Side-chain recognition of a DUF1259 protein by an antibody Fv

The target is a DUF1259 domain-containing protein from Bacillaceae.

Target sequence (residues unprefixed): MPRDIEVAVQGRPFKSETDMEIHFEAFHEDGTALNHAEIVLLPDEIPAFTLALGKNDIPISALHNHWLSAEPPIKYLHVQTVEKPESFAKRLAEALKVLRT

Starting Fv (heavy chain H: and light chain L:, each numbered sequentially): VH: QVQLQQWGAGLLKPSETLSLTCAVYGVPFSHYIQYWIRQPPGKGLEWIGEIFSTGHKYYNPSLKSRVTISVDTSKNQFSLKLSSVTAADTAVYYCARFDFSLEGYSLLLSEIWGQGTMVTVSS VL: DIQMTQSPSSLSASVGDRVTITCRASQSISKSLNWYQQKPGKAPKLLIYAADALESGVPSRFSGSGSGTDFTLTISSLQPEDFATYYCQQDLSSPYTFGQGTKLEIK

Structure prediction before any mutation:
Amino acid sequence: MPRDIEVAVQGRPFKSETDMEIHFEAFHEDGTALNHAEIVLLPDEIPAFTLALGKNDIPISALHNHWLSAEPPIKYLHVQTVEKPESFAKRLAEALKVLRT
Amino acid sequence: QVQLQQWGAGLLKPSETLSLTCAVYGVPFSHYIQYWIRQPPGKGLEWIGEIFSTGHKYYNPSLKSRVTISVDTSKNQFSLKLSSVTAADTAVYYCARFDFSLEGYSLLLSEIWGQGTMVTVSS
Amino acid sequence: DIQMTQSPSSLSASVGDRVTITCRASQSISKSLNWYQQKPGKAPKLLIYAADALESGVPSRFSGSGSGTDFTLTISSLQPEDFATYYCQQDLSSPYTFGQGTKLEIK
């Protein structure tokens, strides 16, 4: 189920890249992987979500726009870790709870 | 909801191969880890190994030379083989599965265990 | 391997008591710590993941805390169904390792 954020770019509805993505790759013999996710945020969600990531020991790897003139001006936050995928999934799931409210 | 049912031979002689199967019922998830864990009678839990939904497998180093975890995706089953058993391998063996699924901005988590199979290795 | 050490090994408590069980990792595991409850003859049941997050359907009297090497499971007001063995487990890296368990008994 996609995020309930209506975005316009140049006055047109924009639905591409408004969903979270999660990826696991570069598995090591100890079972760790490069885990990474992209989360779409409204600007006013950033303080609470970055605090939730910090409380769950998830480092932020990037925070940027795709579009300078999107309305609302959505941001793309990236996280990445090297650990077991389930460890990452559990902590990310907890951090994401602040966005559902 | 995901459910697990496990089966296999419960009585073995030393040097035989332990073989257990776990069937998975319920909603298919895109990301999952399937585990085997054992518990000697009256003792704690020991992780045996796992297989990730990508096919990557990881084994406890203490058992790695004797253990194989396999998947039959057509039957939605995974299995454990432990070769060259001794009395030290007597335990309840559990299969377990951890699922995670991306649902909008929620990452839904589910963990479920089989009921266990007592395996006794005798002379 | 990351060793997990629980304390105490066993404890007796009464219904209504506040109970605290601790778990120590031999090296930092961040918040990659789970708590399991196991009743006799049954498989373990996940209670707490990511050190302090309640699994769905787990009563709010259970709580977890900690990060790094020292972790705590707390039951704020013990109920009859809470008498069980509790295990901590790290899932930061393979092999996953469990604490030796804490048996919680009626007394």

All structures and binding effects described here are predicted by computation, not measured.

1. The starting Fv is the first baseline, meaning the best design so far. H:F52V shrinks a CDR-H2 ring that rests against F24, F27 and P85. The variant will presumably bind on par with the baseline. Valine makes no lasting contact, so the ring seems dispensable, perhaps because H:Y58 gains a hydrogen bond to the H28 backbone. The mutation is not kept.

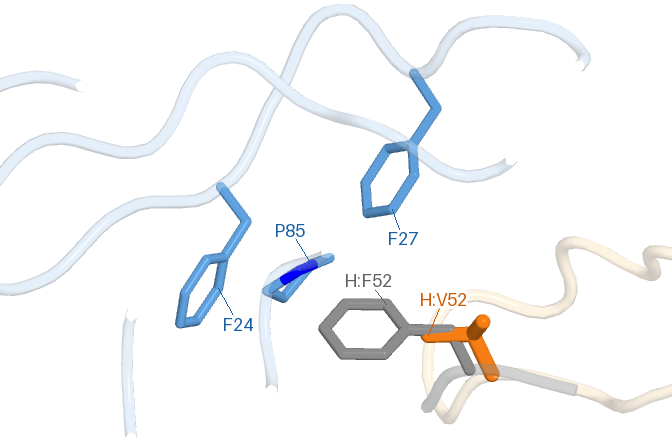
H:F52V near F24, F27 and P85, with the old side chain gray, the new one orange and target residues blue. These views use one predicted model apiece and draw its polar contacts as dashes; the text goes by what most predictions agree on, which may be fewer bonds.

2. H:H31Y/L:S93T changes a CDR-H1 histidine lying against F24 and a CDR-L3 serine that grazes D30, T32 and K84. Once both mutations are made, the predicted interaction is strengthened. Tyrosine still meets F24, and threonine settles against T32. A larger ring and an added methyl plausibly improve packing, though their contributions cannot be separated. This variant becomes the baseline.

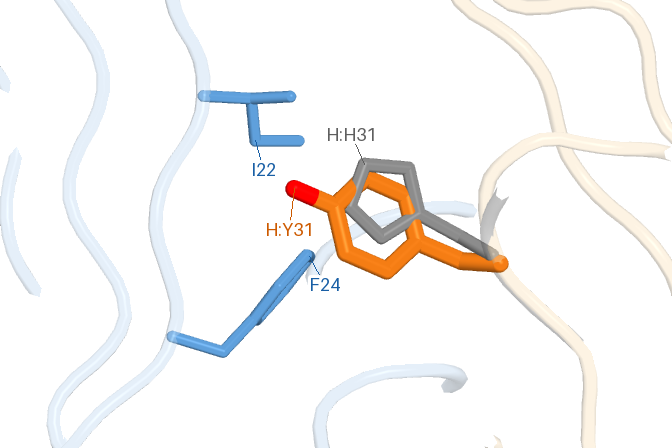
H:H31Y with target I22 and F24.

3. H:H56K/H:Y105N replaces a CDR-H2 histidine touching F27 and a CDR-H3 tyrosine that contacts R3, D19, M20, I39, V40 and L99. Applied to the baseline, the pair is predicted to be binding-neutral and is set aside. Lysine still reaches F27. Asparagine retains R3 and L99 and trades a hydrogen bond to the V40 backbone for one to the R100 backbone, which may offset the lost packing.

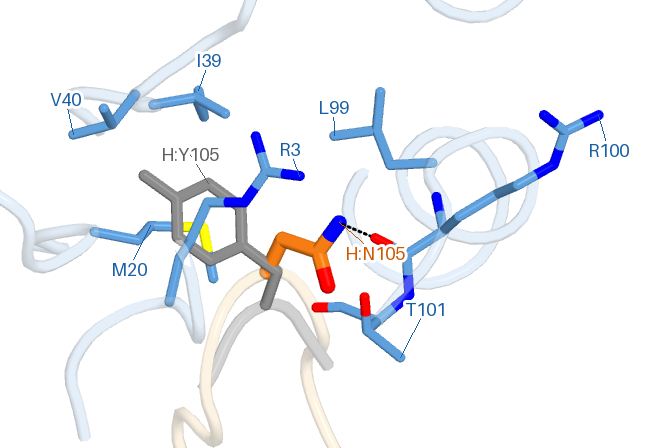
H:Y105N with target R3, M20, I39, V40, L99, R100 and T101.

4. H:E103G/L:L92R alters a CDR-H3 glutamate that contacts M1 and a CDR-L3 leucine whose backbone hydrogen-bonds to that of K84. Computed binding is essentially unaltered, and the baseline stands. Arginine keeps the backbone bond and forms a salt bridge with E83, although it approaches the positive R91. Glycine nearly loses M1, so a gain and a loss may cancel.

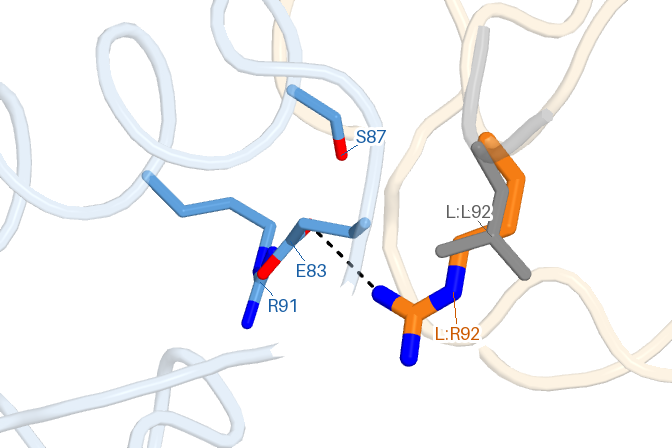
L:L92R with target E83, S87 and R91.

5. H:I33R puts a positive charge in place of the CDR-H1 isoleucine packed against E86. In models of the complex, the variant binds far less favorably and is discarded. Arginine touches E86 without forming a salt bridge, and L:D91 loses contact with S87. The long, charged side chain probably fits poorly where a compact hydrocarbon sat.

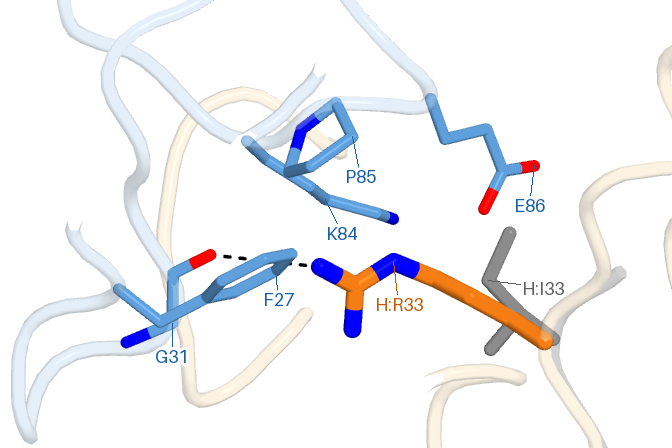
H:I33R with target F27, G31, K84, P85 and E86.

6. H:F98W enlarges the CDR-H3 ring that lies against E86 and K90 on a target helix. It would seem that this leaves predicted affinity much lower, so phenylalanine stays. Tryptophan adds contact with A89, but the light chain loses packing with S87 and R91 and a hydrogen bond to K84. The extra bulk may nudge the helix away from the light chain.

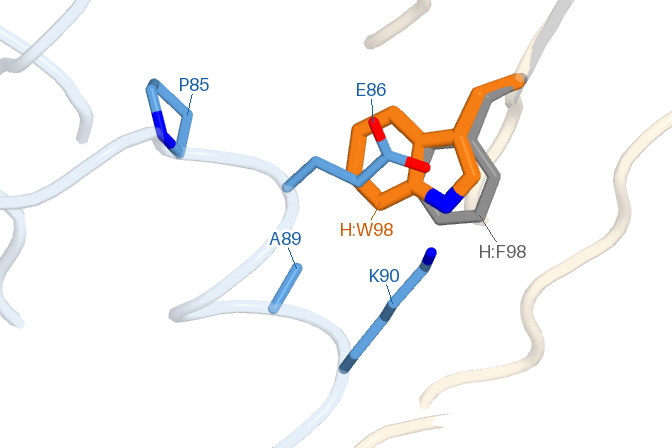
H:F98W with target P85, E86, A89 and K90.

7. H:E50N/L:Y49E removes a CDR-H2 glutamate that pairs with K84 near E86, and replaces a framework tyrosine lying against K90. The variant will presumably bind far more weakly than the baseline and is dropped. L:E49 forms a salt bridge with K90, but H:N50 finds no steady partner, and CDR-L1 loses contacts with K55, N56 and D57. The new ion pair apparently cannot repay these losses, for which either mutation could be responsible.

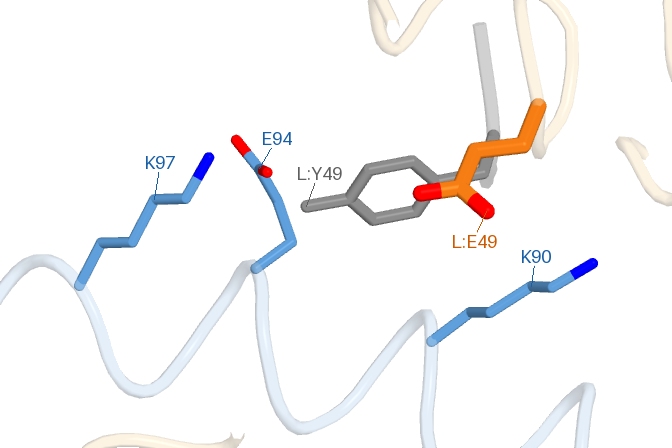
L:Y49E with target K90, E94 and K97.

8. H:F100I/H:E111P changes two CDR-H3 residues, a phenylalanine touching F24 and A89 and a glutamate at the fringe of K90. Once both are mutated, the modelled interaction is severely undermined, and neither mutation is kept. Isoleucine retains both partners, while proline has none, and contacts with L99, N56 and D57 disappear elsewhere. Loss of the flat ring or distortion of the loop by proline could be the cause.

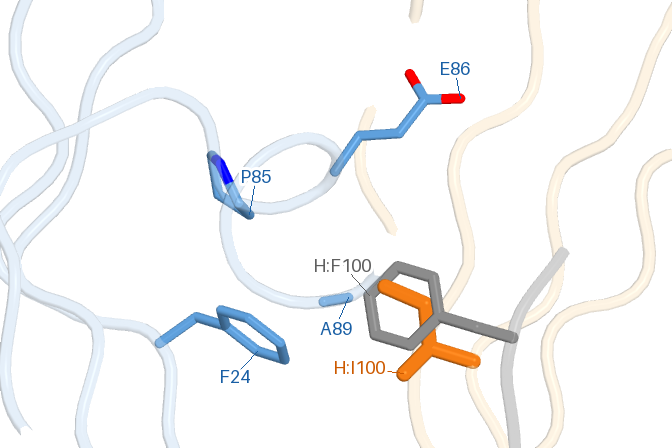
H:F100I with target F24, P85, E86 and A89.

9. H:Y58I/H:E103L replaces the CDR-H2 tyrosine covering E29 and G31, along with the glutamate contacting M1. Applied to the baseline, the pair is predicted to disfavor binding and is rejected. Isoleucine reaches only G31, leucine lets go of M1, and L:K31 loses K55 and N56. Reduced coverage of the target's loops is a plausible cause, though neither mutation is tested alone.

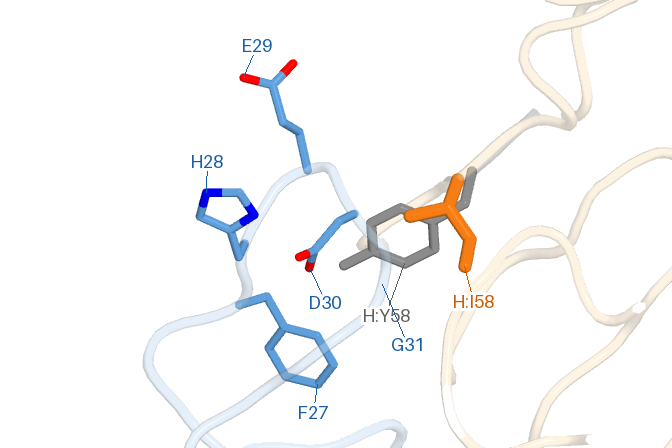
H:Y58I with target F27, H28, E29, D30 and G31.

10. H:F98D/H:G104M exchanges the ring against E86 and K90 for an acid, and adds a side chain to a CDR-H3 glycine skirting M1, P2 and M20. Computed binding is far weaker, and the baseline is retained. The complex cannot be modelled reliably, so any explanation is tentative. Aspartate might repel E86, or methionine might disturb a turn that needs glycine.

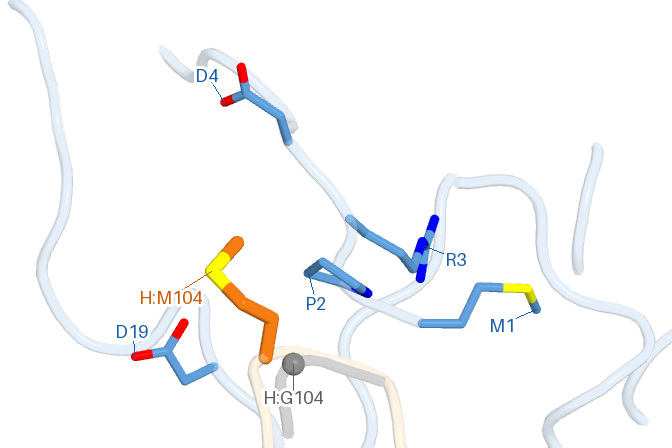
H:G104M with target M1, P2, R3, D4 and D19.

11. L:L92R now comes alone, replacing the leucine that holds K84 only through its backbone. In models of the complex, this variant binds more favorably and becomes the baseline. Arginine preserves that bond and again forms a salt bridge with E83, which apparently outweighs repulsion from R91. In hindsight, H:E103G probably masked this benefit in variant 4.

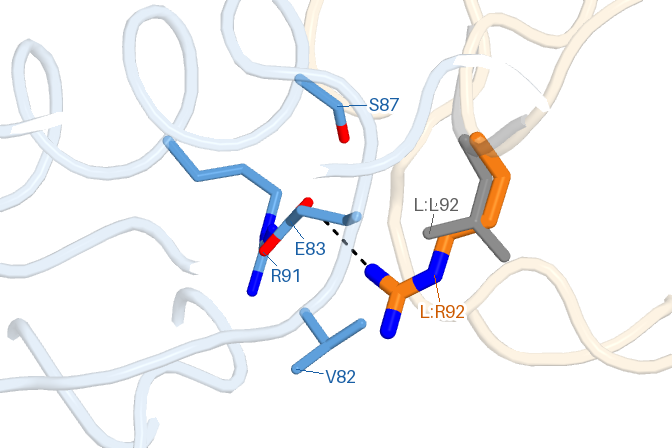
L:L92R with target V82, E83, S87 and R91.

12. L:K31G removes a CDR-L1 side chain that hydrogen-bonds to the K55 backbone and lies along N56 and D57. It would seem that predicted affinity ends up lower, so lysine stays. Glycine only brushes D57 and R91, and L:Y49 loses its hold on E94. Lysine's length and hydrogen-bonding tip probably help secure this edge of the interface.

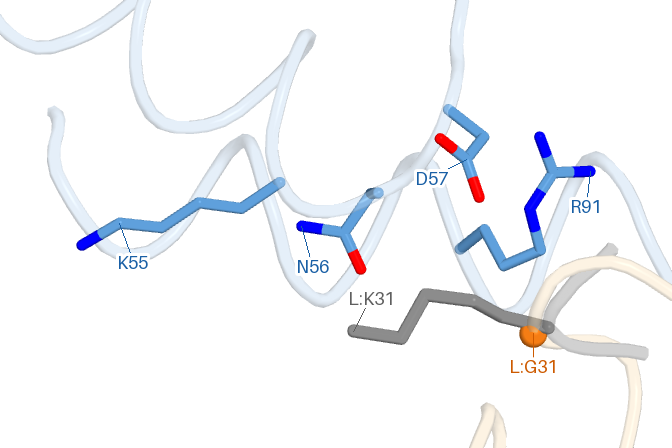
L:K31G with target K55, N56, D57 and R91.

13. H:L102I shifts the branch point of a CDR-H3 side chain resting on M20. The variant will presumably bind about as well as the baseline and is not adopted. Isoleucine touches both M20 and I22, while H:Y105 gives up M20. This hydrophobic patch seems to accept either isomer.

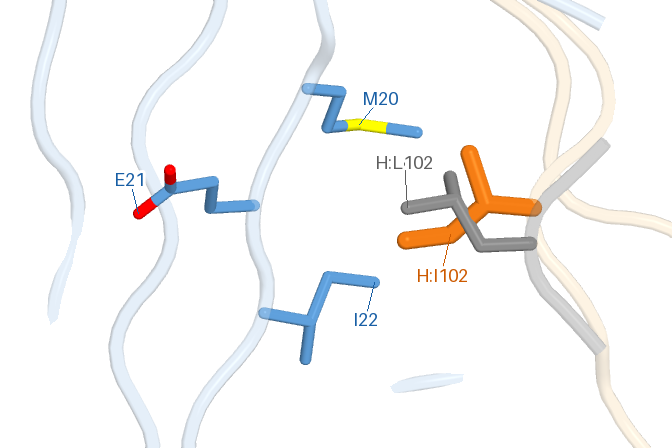
H:L102I with target M20, E21 and I22.

14. H:Y31G/L:T93S strips away the ring against F24 and returns the threonine touching T32 to serine. Once these mutations are made, the predicted interaction is greatly undermined, and both are discarded. Glycine has no stable contact, serine merely grazes K84, and contacts with E94 and L96 vanish elsewhere. This supports the value of the pair from variant 2, still without apportioning it.

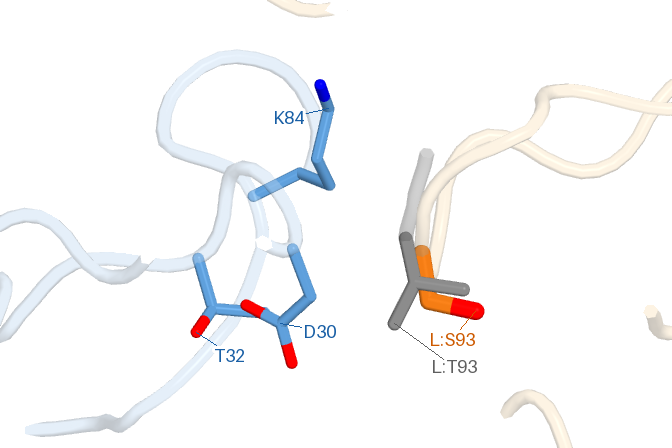
L:T93S with target D30, T32 and K84.

15. L:Y96D places an acid at a CDR-L3 position where tyrosine lies against K84 and E86 and hydrogen-bonds to the latter. Applied to the baseline, it is predicted to favor binding and is carried forward. Aspartate forms a salt bridge with K84, while H:Y35 takes over hydrogen bonding to E86 and H:F52 gains contact with F24. Together these gains seem to outweigh having another negative charge near E86.

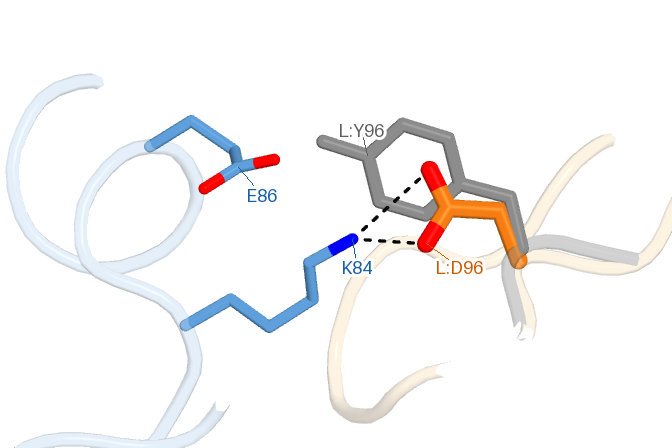
L:Y96D with target K84 and E86.

16. H:E103T shortens the CDR-H3 glutamate, which in this baseline only skims M1. Computed binding is essentially unchanged, and glutamate stays. Threonine makes equally little contact, suggesting that the charge is unimportant here, even though glycine may have carried a cost.

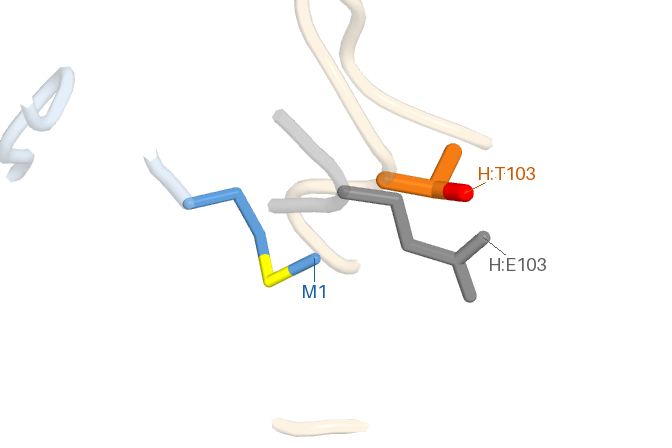
H:E103T with target M1.

The best design overall is variant 15, which carries H:H31Y and L:S93T/L:L92R/L:Y96D. It has a confidently modelled interface and is predicted to bind far better than the starting Fv.

Final sequence: VH: QVQLQQWGAGLLKPSETLSLTCAVYGVPFSYYIQYWIRQPPGKGLEWIGEIFSTGHKYYNPSLKSRVTISVDTSKNQFSLKLSSVTAADTAVYYCARFDFSLEGYSLLLSEIWGQGTMVTVSS VL: DIQMTQSPSSLSASVGDRVTITCRASQSISKSLNWYQQKPGKAPKLLIYAADALESGVPSRFSGSGSGTDFTLTISSLQPEDFATYYCQQDRTSPDTFGQGTKLEIK

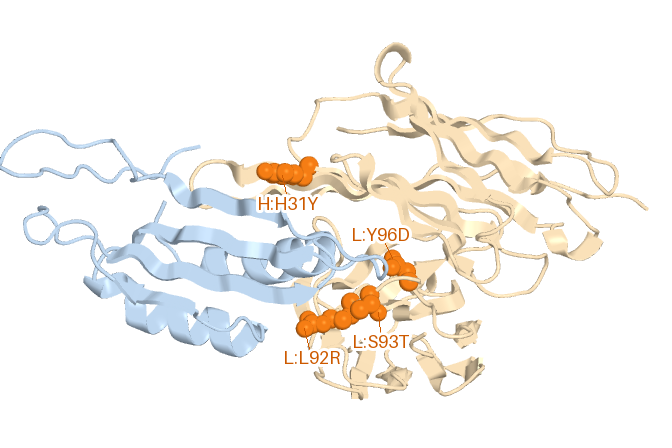
The final complex, with the target pale blue, the binder pale orange and side chains that differ from the start as orange spheres.

The predictions favor a binder that complements the target's E83 and K84 and fits closely along the helix that follows. Arginine at L:92 pairs with E83, while aspartate at L:96 joins H:E50 in pairing with K84. On the helix, compact H:I33 and medium-sized H:F98 suit E86 and K90, with L:D91 supplying a salt bridge to K90. At the edges, the models favor a long hydrogen-bond donor at L:31 and, as a pair, tyrosine at H:31 against F24 and threonine at L:93 against T32. H:Y49's counterpart roles aside, residues changed only in unfavorable pairs, including L:Y49, H:E50, H:Y58 and H:F100, are prudently retained, although their individual importance is unresolved.

Heavy-chain positions 52, 56, 102 and 105 appear more tolerant, and H:103 accepts threonine. The predictions argue against arginine at H:33, extra bulk at H:98 and glycine at L:31, and less specifically against the variants placing proline or methionine in CDR-H3. An opposite charge nearby is not enough: added charges are favored where they form a salt bridge and leave the surrounding contacts largely intact.